The target was a Tat pathway signal sequence domain protein from Fodinicurvata, or possibly one domain of it: MKRNKLLAMALSGLVTGGLAMSAAAQDDMEEAAPAEGVTLELNKLEQVDQTCRAYMLFKNDSGSDFDQFRLDLVLFDAEGVISRRIAIEAAPLETGRSTVKFFDFSEQQCADIDRMLVNGVSPCADASGEREDCADILELANRTEVEFYQ

The starting design was an 88-residue minibinder: QIIMEVDDGLIRLDVKNLTDDEMTATYYAHYEDEDYEIIAANKLLLPGEEKALKFYYDSESDERIYVYLEILYKGKSYMKPFPPVKAQ

A model of the two together, with the target as the first chain:
Amino acid sequence: MKRNKLLAMALSGLVTGGLAMSAAAQDDMEEAAPAEGVTLELNKLEQVDQTCRAYMLFKNDSGSDFDQFRLDLVLFDAEGVISRRIAIEAAPLETGRSTVKFFDFSEQQCADIDRMLVNGVSPCADASGEREDCADILELANRTEVEFYQ
Amino acid sequence: QIIMEVDDGLIRLDVKNLTDDEMTATYYAHYEDEDYEIIAANKLLLPGEEKALKFYYDSESDERIYVYLEILYKGKSYMKPFPPVKAQ
Repeated sequence: MKRNKLLAMALSGLVTGGLAMSAAAQDDMEEAAPAEGVTLELNKLEQVDQTCRAYMLFKNDSGSDFDQFRLDLVLFDAEGVISRRIAIEAAPLETGRSTVKFFDFSEQQCADIDRMLVNGVSPCADASGEREDCADILELANRTEVEFYQ
Repeated sequence: QIIMEVDDGLIRLDVKNLTDDEMTATYYAHYEDEDYEIIAANKLLLPGEEKALKFYYDSESDERIYVYLEILYKGKSYMKPFPPVKAQ
């Protein structure tokens, strides 16, 4: 059979196909090792009457479904003084998903917020119970003019 | 329409939007001895929607828990307090 003769001699075909797919897919897949946490992006602050609405994007790559993930937030004014402390419940957070959530800070002008500190993550719990490491797996991102840090 | 149910370790509010416009429901909780508020849930309710707002608490604590519902509707804020959970 003429096809089997050429295909059997096509050792380069197997090597070429394997190399091309390995180079494109394998390199991208190996990037996943450091992404074992929860990414929180402060995406937008929107003034709604007397309420500042904070839009937050959560990407949960931790491998755990969180039933509690409470963020302890400290807001600072432009003079560097603590203006407000408020906790927000980010759970439920399902592993392998990205979610947009919003949180309304009542009686708050968005323009009066200079910095937002994530002071901690407690309580934090998954299906196995309470966790003490949730602040350590949290990574912050920011698309606003407000400084957003841990 | 707001229906509050308290079960061991959970305070649940079922909120239904009976209006023709959207509203935002924010479920606040506050422990008596703490100086900050907790946003336990923030939910958008379209006309006719009903959603559950949940707060899980330590049922072995003696600390009183105050809960509030804030409704943001057509740019106005309306607050409803509830009877505290766990009297001393």

The site lay mostly on the target's β-strands. It included hydrophobic residues (Ile86, Ala87, Ile88, Phe102, Phe103, Phe105), basic ones (Arg53, Arg70, Arg85), acidic ones (Asp67, Asp72, Glu89, Asp104, and Asp49 in a loop) and neutral polar ones (Thr51, Gln68, Ser106).

All structures and outcomes here were computed, so they are predictions of binding and not measurements. Each step made one or more changes to the current lead, the best binder so far, and was compared with it. The starting design, which could not be placed on the target with confidence, was the first lead.

## Step 1: Ile38Trp and Ile39Glu

Ile38Trp and Ile39Glu, in the binder's fourth strand, were predicted to be harmful. They replaced two branched hydrocarbons with a bulky ring and an acid. Neither version had a reliable placement, so no contacts could explain the drop.

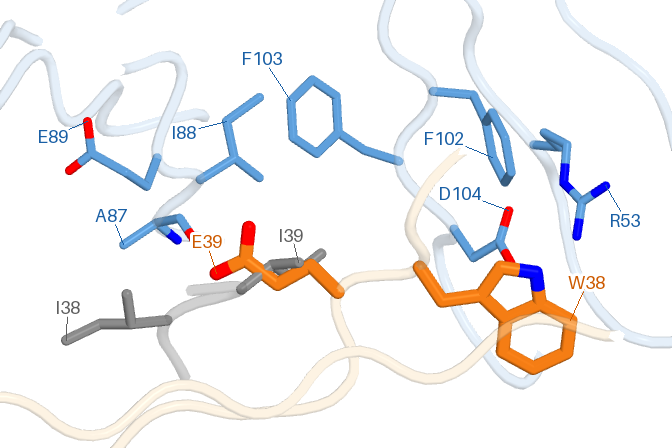
Ile38Trp and Ile39Glu near target Ala87, Ile88 and Phe103, with old side chains gray, new ones orange and target residues blue. Throughout, dashed lines are the polar contacts of just the one model drawn; the text counts only contacts that most of the models share.

## Step 2: Tyr36Asp

With Tyr36Asp, predicted affinity fell. A binder loop traded an aromatic ring for a short acid, but the binding pose remained uncertain and the change was dropped.

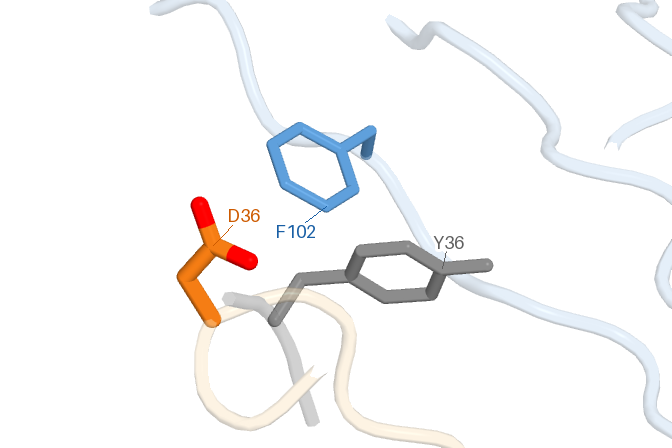
Tyr36Asp and target Phe102, with the old binder laid onto the new pose.

## Step 3: Tyr36Glu, Glu37Gln and Gly75Arg

The loop changes Tyr36Glu, Glu37Gln and Gly75Arg gave a design that was inferior by the score. Again there was no trustworthy interface to inspect, and the starting design stayed in the lead.

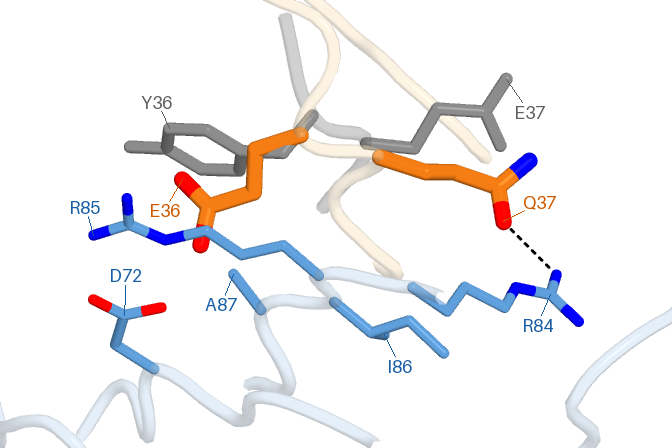
Tyr36Glu and Glu37Gln with target Arg85, Ile86 and Ala87.

## Step 4: Asn42Ser

Asn42Ser was predicted to be helpful and became the current lead. The binder now had a credible pose, in which Ser42, on the fourth strand, rested against target Phe102 and hydrogen-bonded to the backbone of target Asp104. Serine's small size probably let the chains approach closely while still offering a polar group to that backbone.

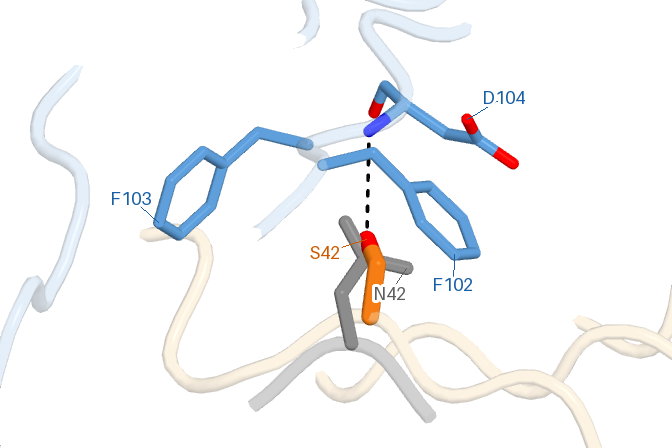
Asn42Ser beside target Phe102, Phe103 and Asp104.

## Step 5: Leu72Lys

Predicted affinity rose again with Leu72Lys, which was kept. In the binder's sixth strand, leucine had only grazed target Thr51, Arg53 and Asp104. Lysine lay against Thr51, hydrogen-bonded to Thr51 and Ser106, and formed a salt bridge with Asp104. A flexible chain ending in a positive charge seemed well suited to this cluster of oxygen atoms.

Elsewhere, binder Tyr28 switched its hydrogen bond from the backbone of target Asp104 to Ser106, and binder Tyr56 gained a backbone hydrogen bond to target Gln68.

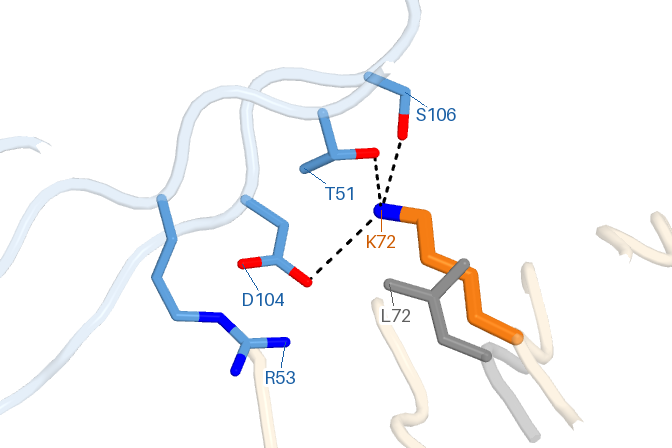
Leu72Lys among target Thr51, Arg53, Asp104 and Ser106.

## Step 6: Ala40Ser, Ser42Lys and Leu44Lys

Ala40Ser, Ser42Lys and Leu44Lys together were predicted to be very harmful, and were discarded. In the lead's fourth strand, Ala40 had brushed target Glu89, while Ser42 and Leu44 sat against target Phe102. Now the binder no longer docked convincingly. Two long, charged side chains may have fitted poorly around that ring, though no single change could be blamed.

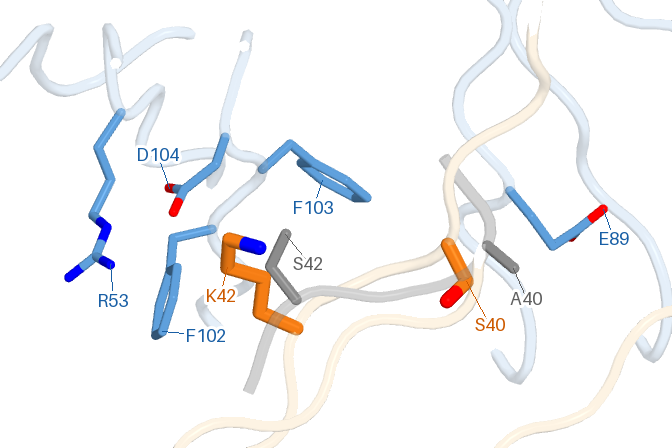
Ser42Lys and Ala40Ser with target Glu89, Phe102 and Asp104.

## Step 7: Tyr28Phe, Ile38Val and Phe55Met

Predicted affinity fell with Tyr28Phe, Ile38Val and Phe55Met, so the lead stood. Lacking a hydroxyl, binder Phe28 could not keep the hydrogen bond to target Ser106. Val38 still leaned on target Arg70 and Ala87, but Met55 only skimmed the arginine that Phe55 had pressed against.

Binder Lys72 also lost its bond to target Ser106, binder Ile39 left target Ile88, and binder Glu70 came close to the like-charged target Asp104. These costs apparently outweighed a new backbone hydrogen bond between binder Ser42 and target Phe102.

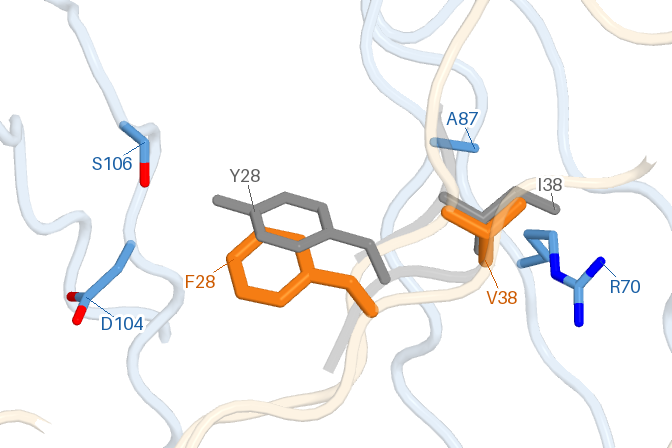
Ile38Val and Tyr28Phe with target Arg70, Ala87, Asp104 and Ser106.

## Step 8: Ile38Thr, Ala40Val and Tyr56Arg

The combination of Ile38Thr, Ala40Val and Tyr56Arg was superior by the score, and all three were carried forward. Binder Thr38, branched like isoleucine, kept the packing against target Arg70 and Ala87 and added a hydrogen bond to Arg70. Val40, like alanine, hardly reached target Glu89.

In the fifth strand, Arg56 kept tyrosine's contacts with target Gln68 and gave up a backbone hydrogen bond to target Arg70, but gained packing and a salt bridge with target Asp67.

Binder Phe55 left target Arg70, while binder Glu34 formed a salt bridge with it. Binder Tyr36 and Ser42 also settled against target Ile86 and Asp104, respectively. The added polar pairings plausibly helped, but the credit could not be divided.

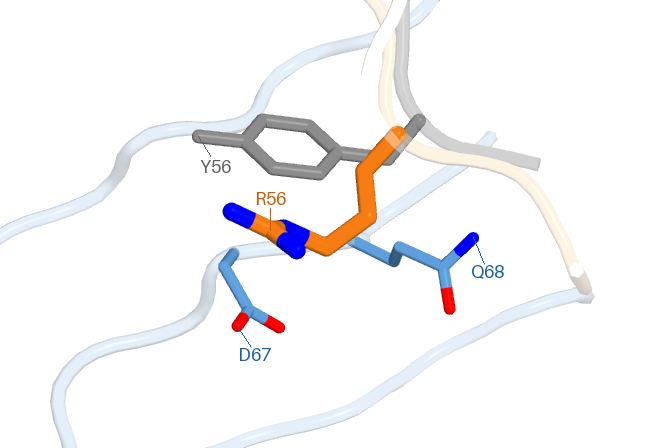
Tyr56Arg beside target Asp67 and Gln68.

## Step 9: Thr38Ile and Ser42Val

Thr38Ile and Ser42Val sent predicted affinity sharply down and were rejected. Each replaced a binder hydroxyl side chain with a hydrocarbon. Ile38 retained its packing but lost the hydrogen bond to target Arg70. Val42 lost the bond to the backbone of target Asp104 and the contact with Phe103, though its own backbone bonded to Phe102.

Binder Phe55 returned to target Arg70, but the Glu34 salt bridge disappeared, as did packing by binder Thr24 on target Phe102 and binder Tyr36 on target Ile86. At least one of the two small polar side chains evidently mattered.

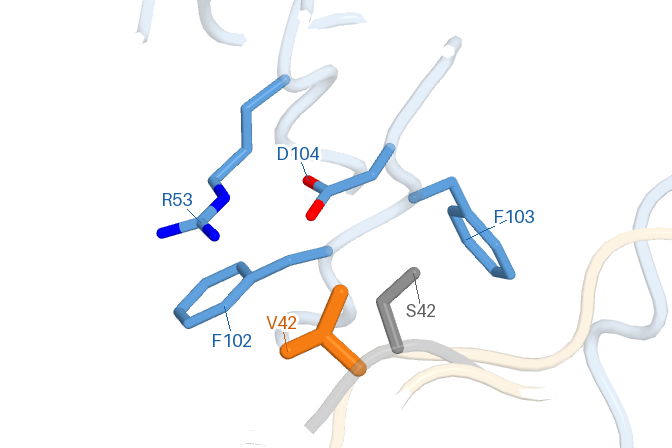
Ser42Val with target Arg53, Phe102, Phe103 and Asp104.

## Step 10: Thr24Val and Glu60Asp

Thr24Val and Glu60Asp were predicted to be helpful, and both joined the lead. In the binder's third strand, Val24 gave up threonine's hydrogen bond to target Arg53 but stayed against target Phe102. Loop position 60 had no lasting target contact with either acid, and binder Ser42 stopped packing against target Asp104.

A fully nonpolar neighbor may have suited Phe102 better, but the contacts showed only losses and did not explain the gain.

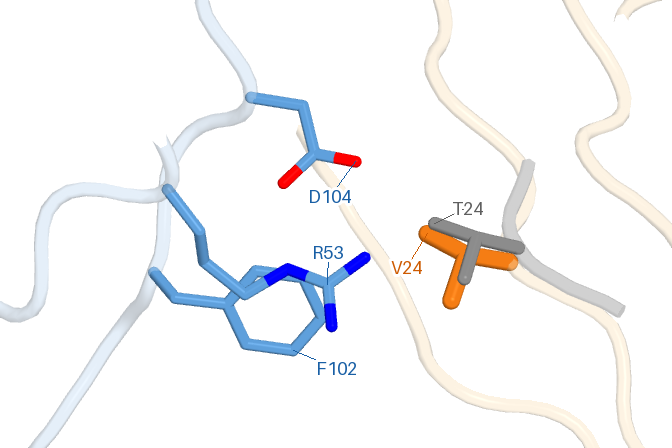
Thr24Val with target Arg53, Phe102 and Asp104.

## Step 11: Tyr36Phe

Tyr36Phe was predicted to be harmless, but offered no advantage and was not kept. The binder's ring still lay on target Arg85 and Ala87, although it lost touch with Ile86. The hydroxyl therefore appeared dispensable.

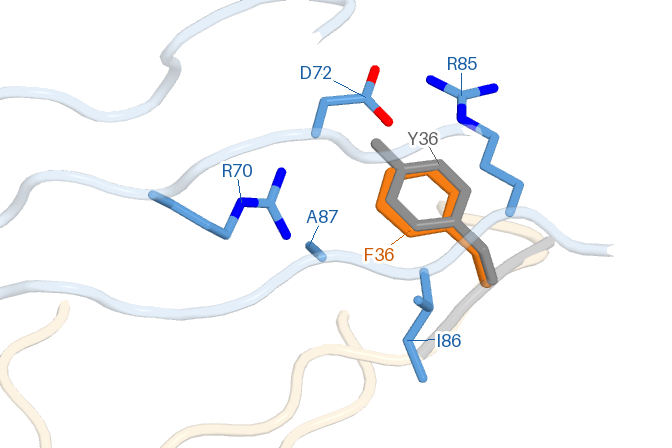
Tyr36Phe near target Arg85, Ile86 and Ala87.

## Step 12: Glu70Asn

Glu70Asn caused a large fall in predicted affinity and was discarded. Binder Glu70, in the sixth strand, had hydrogen-bonded to target Ser106, whereas the shorter, neutral asparagine made no stable contact. Binder Lys72 also lost its packing on target Thr51, its salt bridge with Asp104 and its bond to Ser106. The glutamate may thus have both reached the target and helped position the nearby lysine.

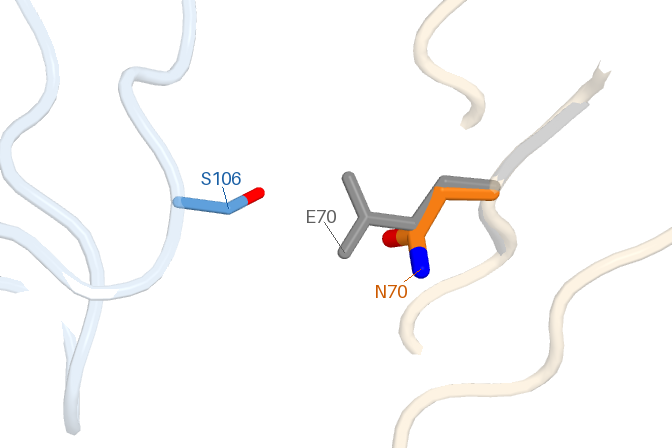
Glu70Asn and target Ser106.

## Step 13: Tyr36Phe, Ser77Ile and Lys86Arg

Tyr36Phe, Ser77Ile and Lys86Arg left predicted affinity about level, and the lead was unchanged. Binder Phe36 behaved as before, Ile77 in the seventh strand just reached target Glu107, and loop position 86 still had no steady partner.

Hydrogen bonds from binder Tyr28 to target Ser106 and from binder Lys72 to target Thr51 were lost, and binder Asp58 approached the like-charged target Glu130. The contacts did not reveal why this cost so little.

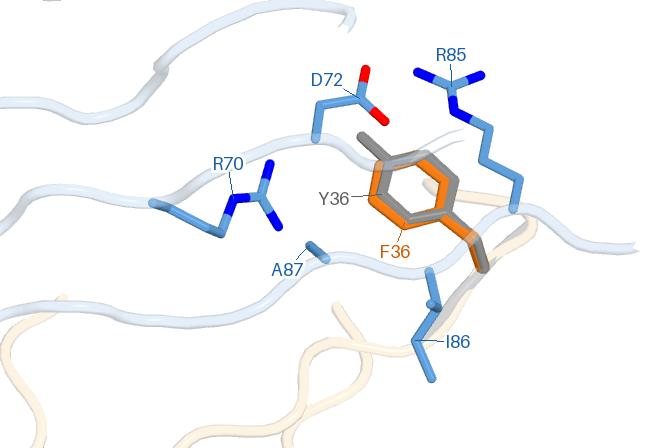
Tyr36Phe with target Arg70, Arg85, Ile86 and Ala87.

## Step 14: Val24Glu, Leu44Asn and Arg56His

A design with Val24Glu, Leu44Asn and Arg56His was far inferior by the score and was set aside. Binder Glu24 traded packing on target Phe102 for a salt bridge with Arg53, which also put it near the negative Asp104. Asn44 made only glancing contact with Phe102. His56 stayed against target Asp67 and kept its backbone bond to Gln68, but no longer packed on it.

Binder Tyr31 and Thr38 gained contacts with target Arg70 and Ile88, respectively, while binder Asp58 again neared target Glu130. Stripping two hydrophobic partners from Phe102 was a likely cause, though untested on its own.

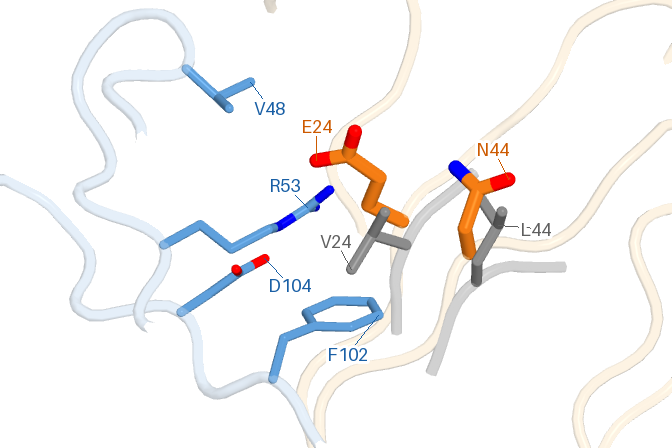
Val24Glu and Leu44Asn around target Arg53, Phe102 and Asp104.

## Step 15: Glu70Asn and Lys86Arg

Glu70Asn paired with Lys86Arg was predicted to be very harmful, and neither was kept. Binder position 70 again lost its bond to target Ser106, and binder Lys72 let go of target Asp104 and Ser106. Arg86 made no lasting contact. Step 12 suggested that losing the glutamate was enough to explain the drop.

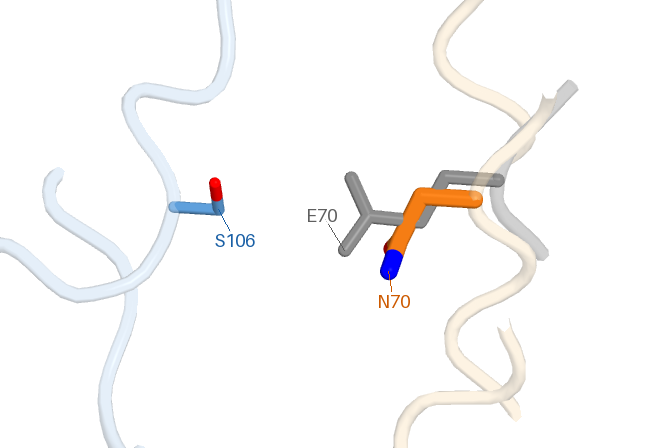
Glu70Asn shown with target Ser106.

## Step 16: Gln1Met

Predicted affinity rose with Gln1Met, which became the current lead. Neither side chain, at the start of the binder's first strand, held a contact with the target. Binder Ser42 picked up packing against target Phe103, but the contacts gave no direct reason for the improvement.

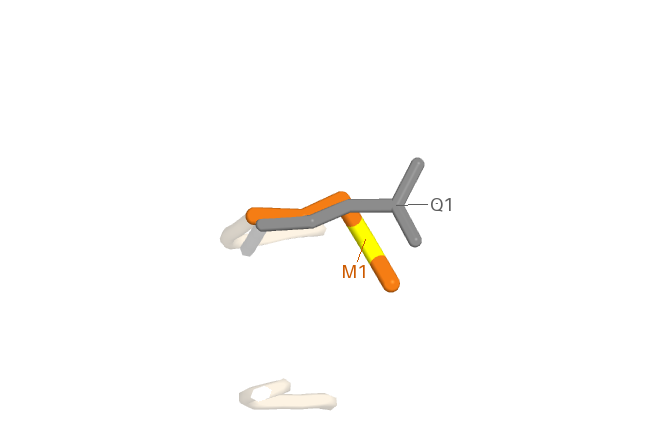
Gln1Met, with no target residue close enough to draw.

## Step 17: Arg64Ile

Arg64Ile was predicted to be harmless and was not adopted. This binder loop position engaged the target neither before nor after, which may be why removing its charge mattered little.

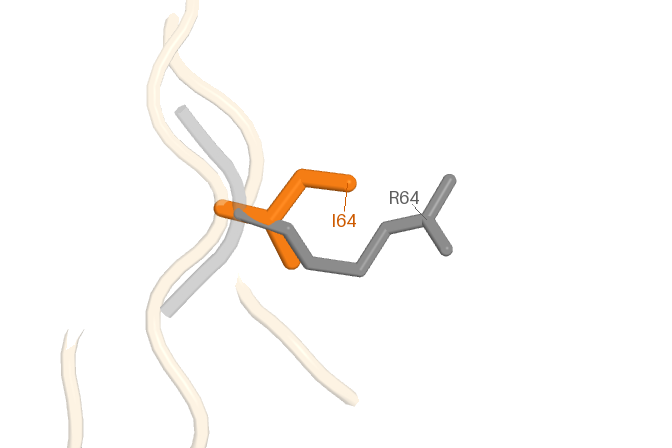
Arg64Ile, with no target residue within drawing range.

## Step 18: Asp33Asn

With Asp33Asn, predicted affinity held roughly steady and the lead stayed in place. Neither the acid nor the amide at this binder loop position had a consistent target partner.

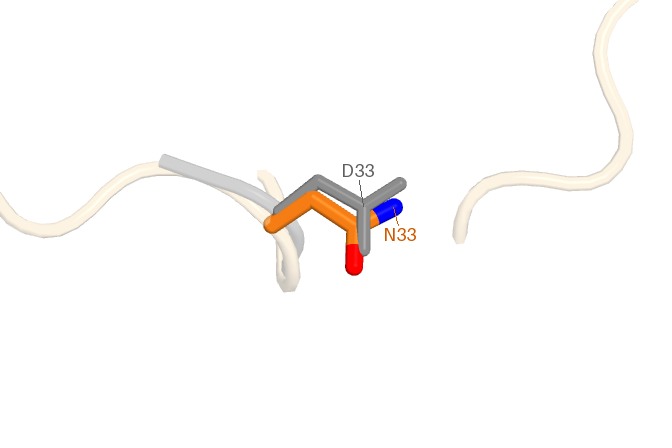
Asp33Asn, with no target residue near enough to show.

## What the target wanted

The best design came from step 16 and carried Gln1Met, Thr24Val, Ile38Thr, Ala40Val, Asn42Ser, Tyr56Arg, Glu60Asp and Leu72Lys. It had a confidently modeled interface and was predicted to bind far better than the start.

Its sequence was: MIIMEVDDGLIRLDVKNLTDDEMVATYYAHYEDEDYETIVASKLLLPGEEKALKFRYDSDSDERIYVYLEIKYKGKSYMKPFPPVKAQ

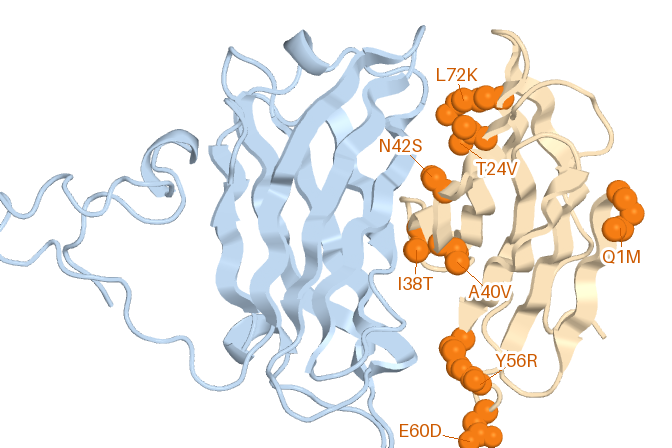
The final complex, with the target pale blue, the binder pale orange and side chains that differ from the start as orange spheres.

The predictions favored strand pairing, with the backbones of binder Glu37 and Ile39 bonded to target Ala87 and Glu89, and hydrophobic Ile39 nestled against target Ile86, Ile88, Phe103 and Phe105. Around target Phe102, they favored nonpolar binder side chains at 24 and 44 and a small serine at 42 that could bond to the backbone of target Asp104.

At the polar patch of target Thr51, Asp104 and Ser106, the preferred binder residues were Lys72 and Glu70, each supported by a single-change step, with Tyr28 adding a hydrogen bond. Evidence was less direct for binder Thr38 and Glu34 against target Arg70, and for binder Arg56 against target Asp67 and Gln68. Either tyrosine or phenylalanine served at binder position 36, over target Arg85 and Ala87.

The predictions argued against replacing binder Glu70 with asparagine and, from combined changes, against putting charges beside target Phe102 or removing the hydroxyls at binder positions 38 and 42 together.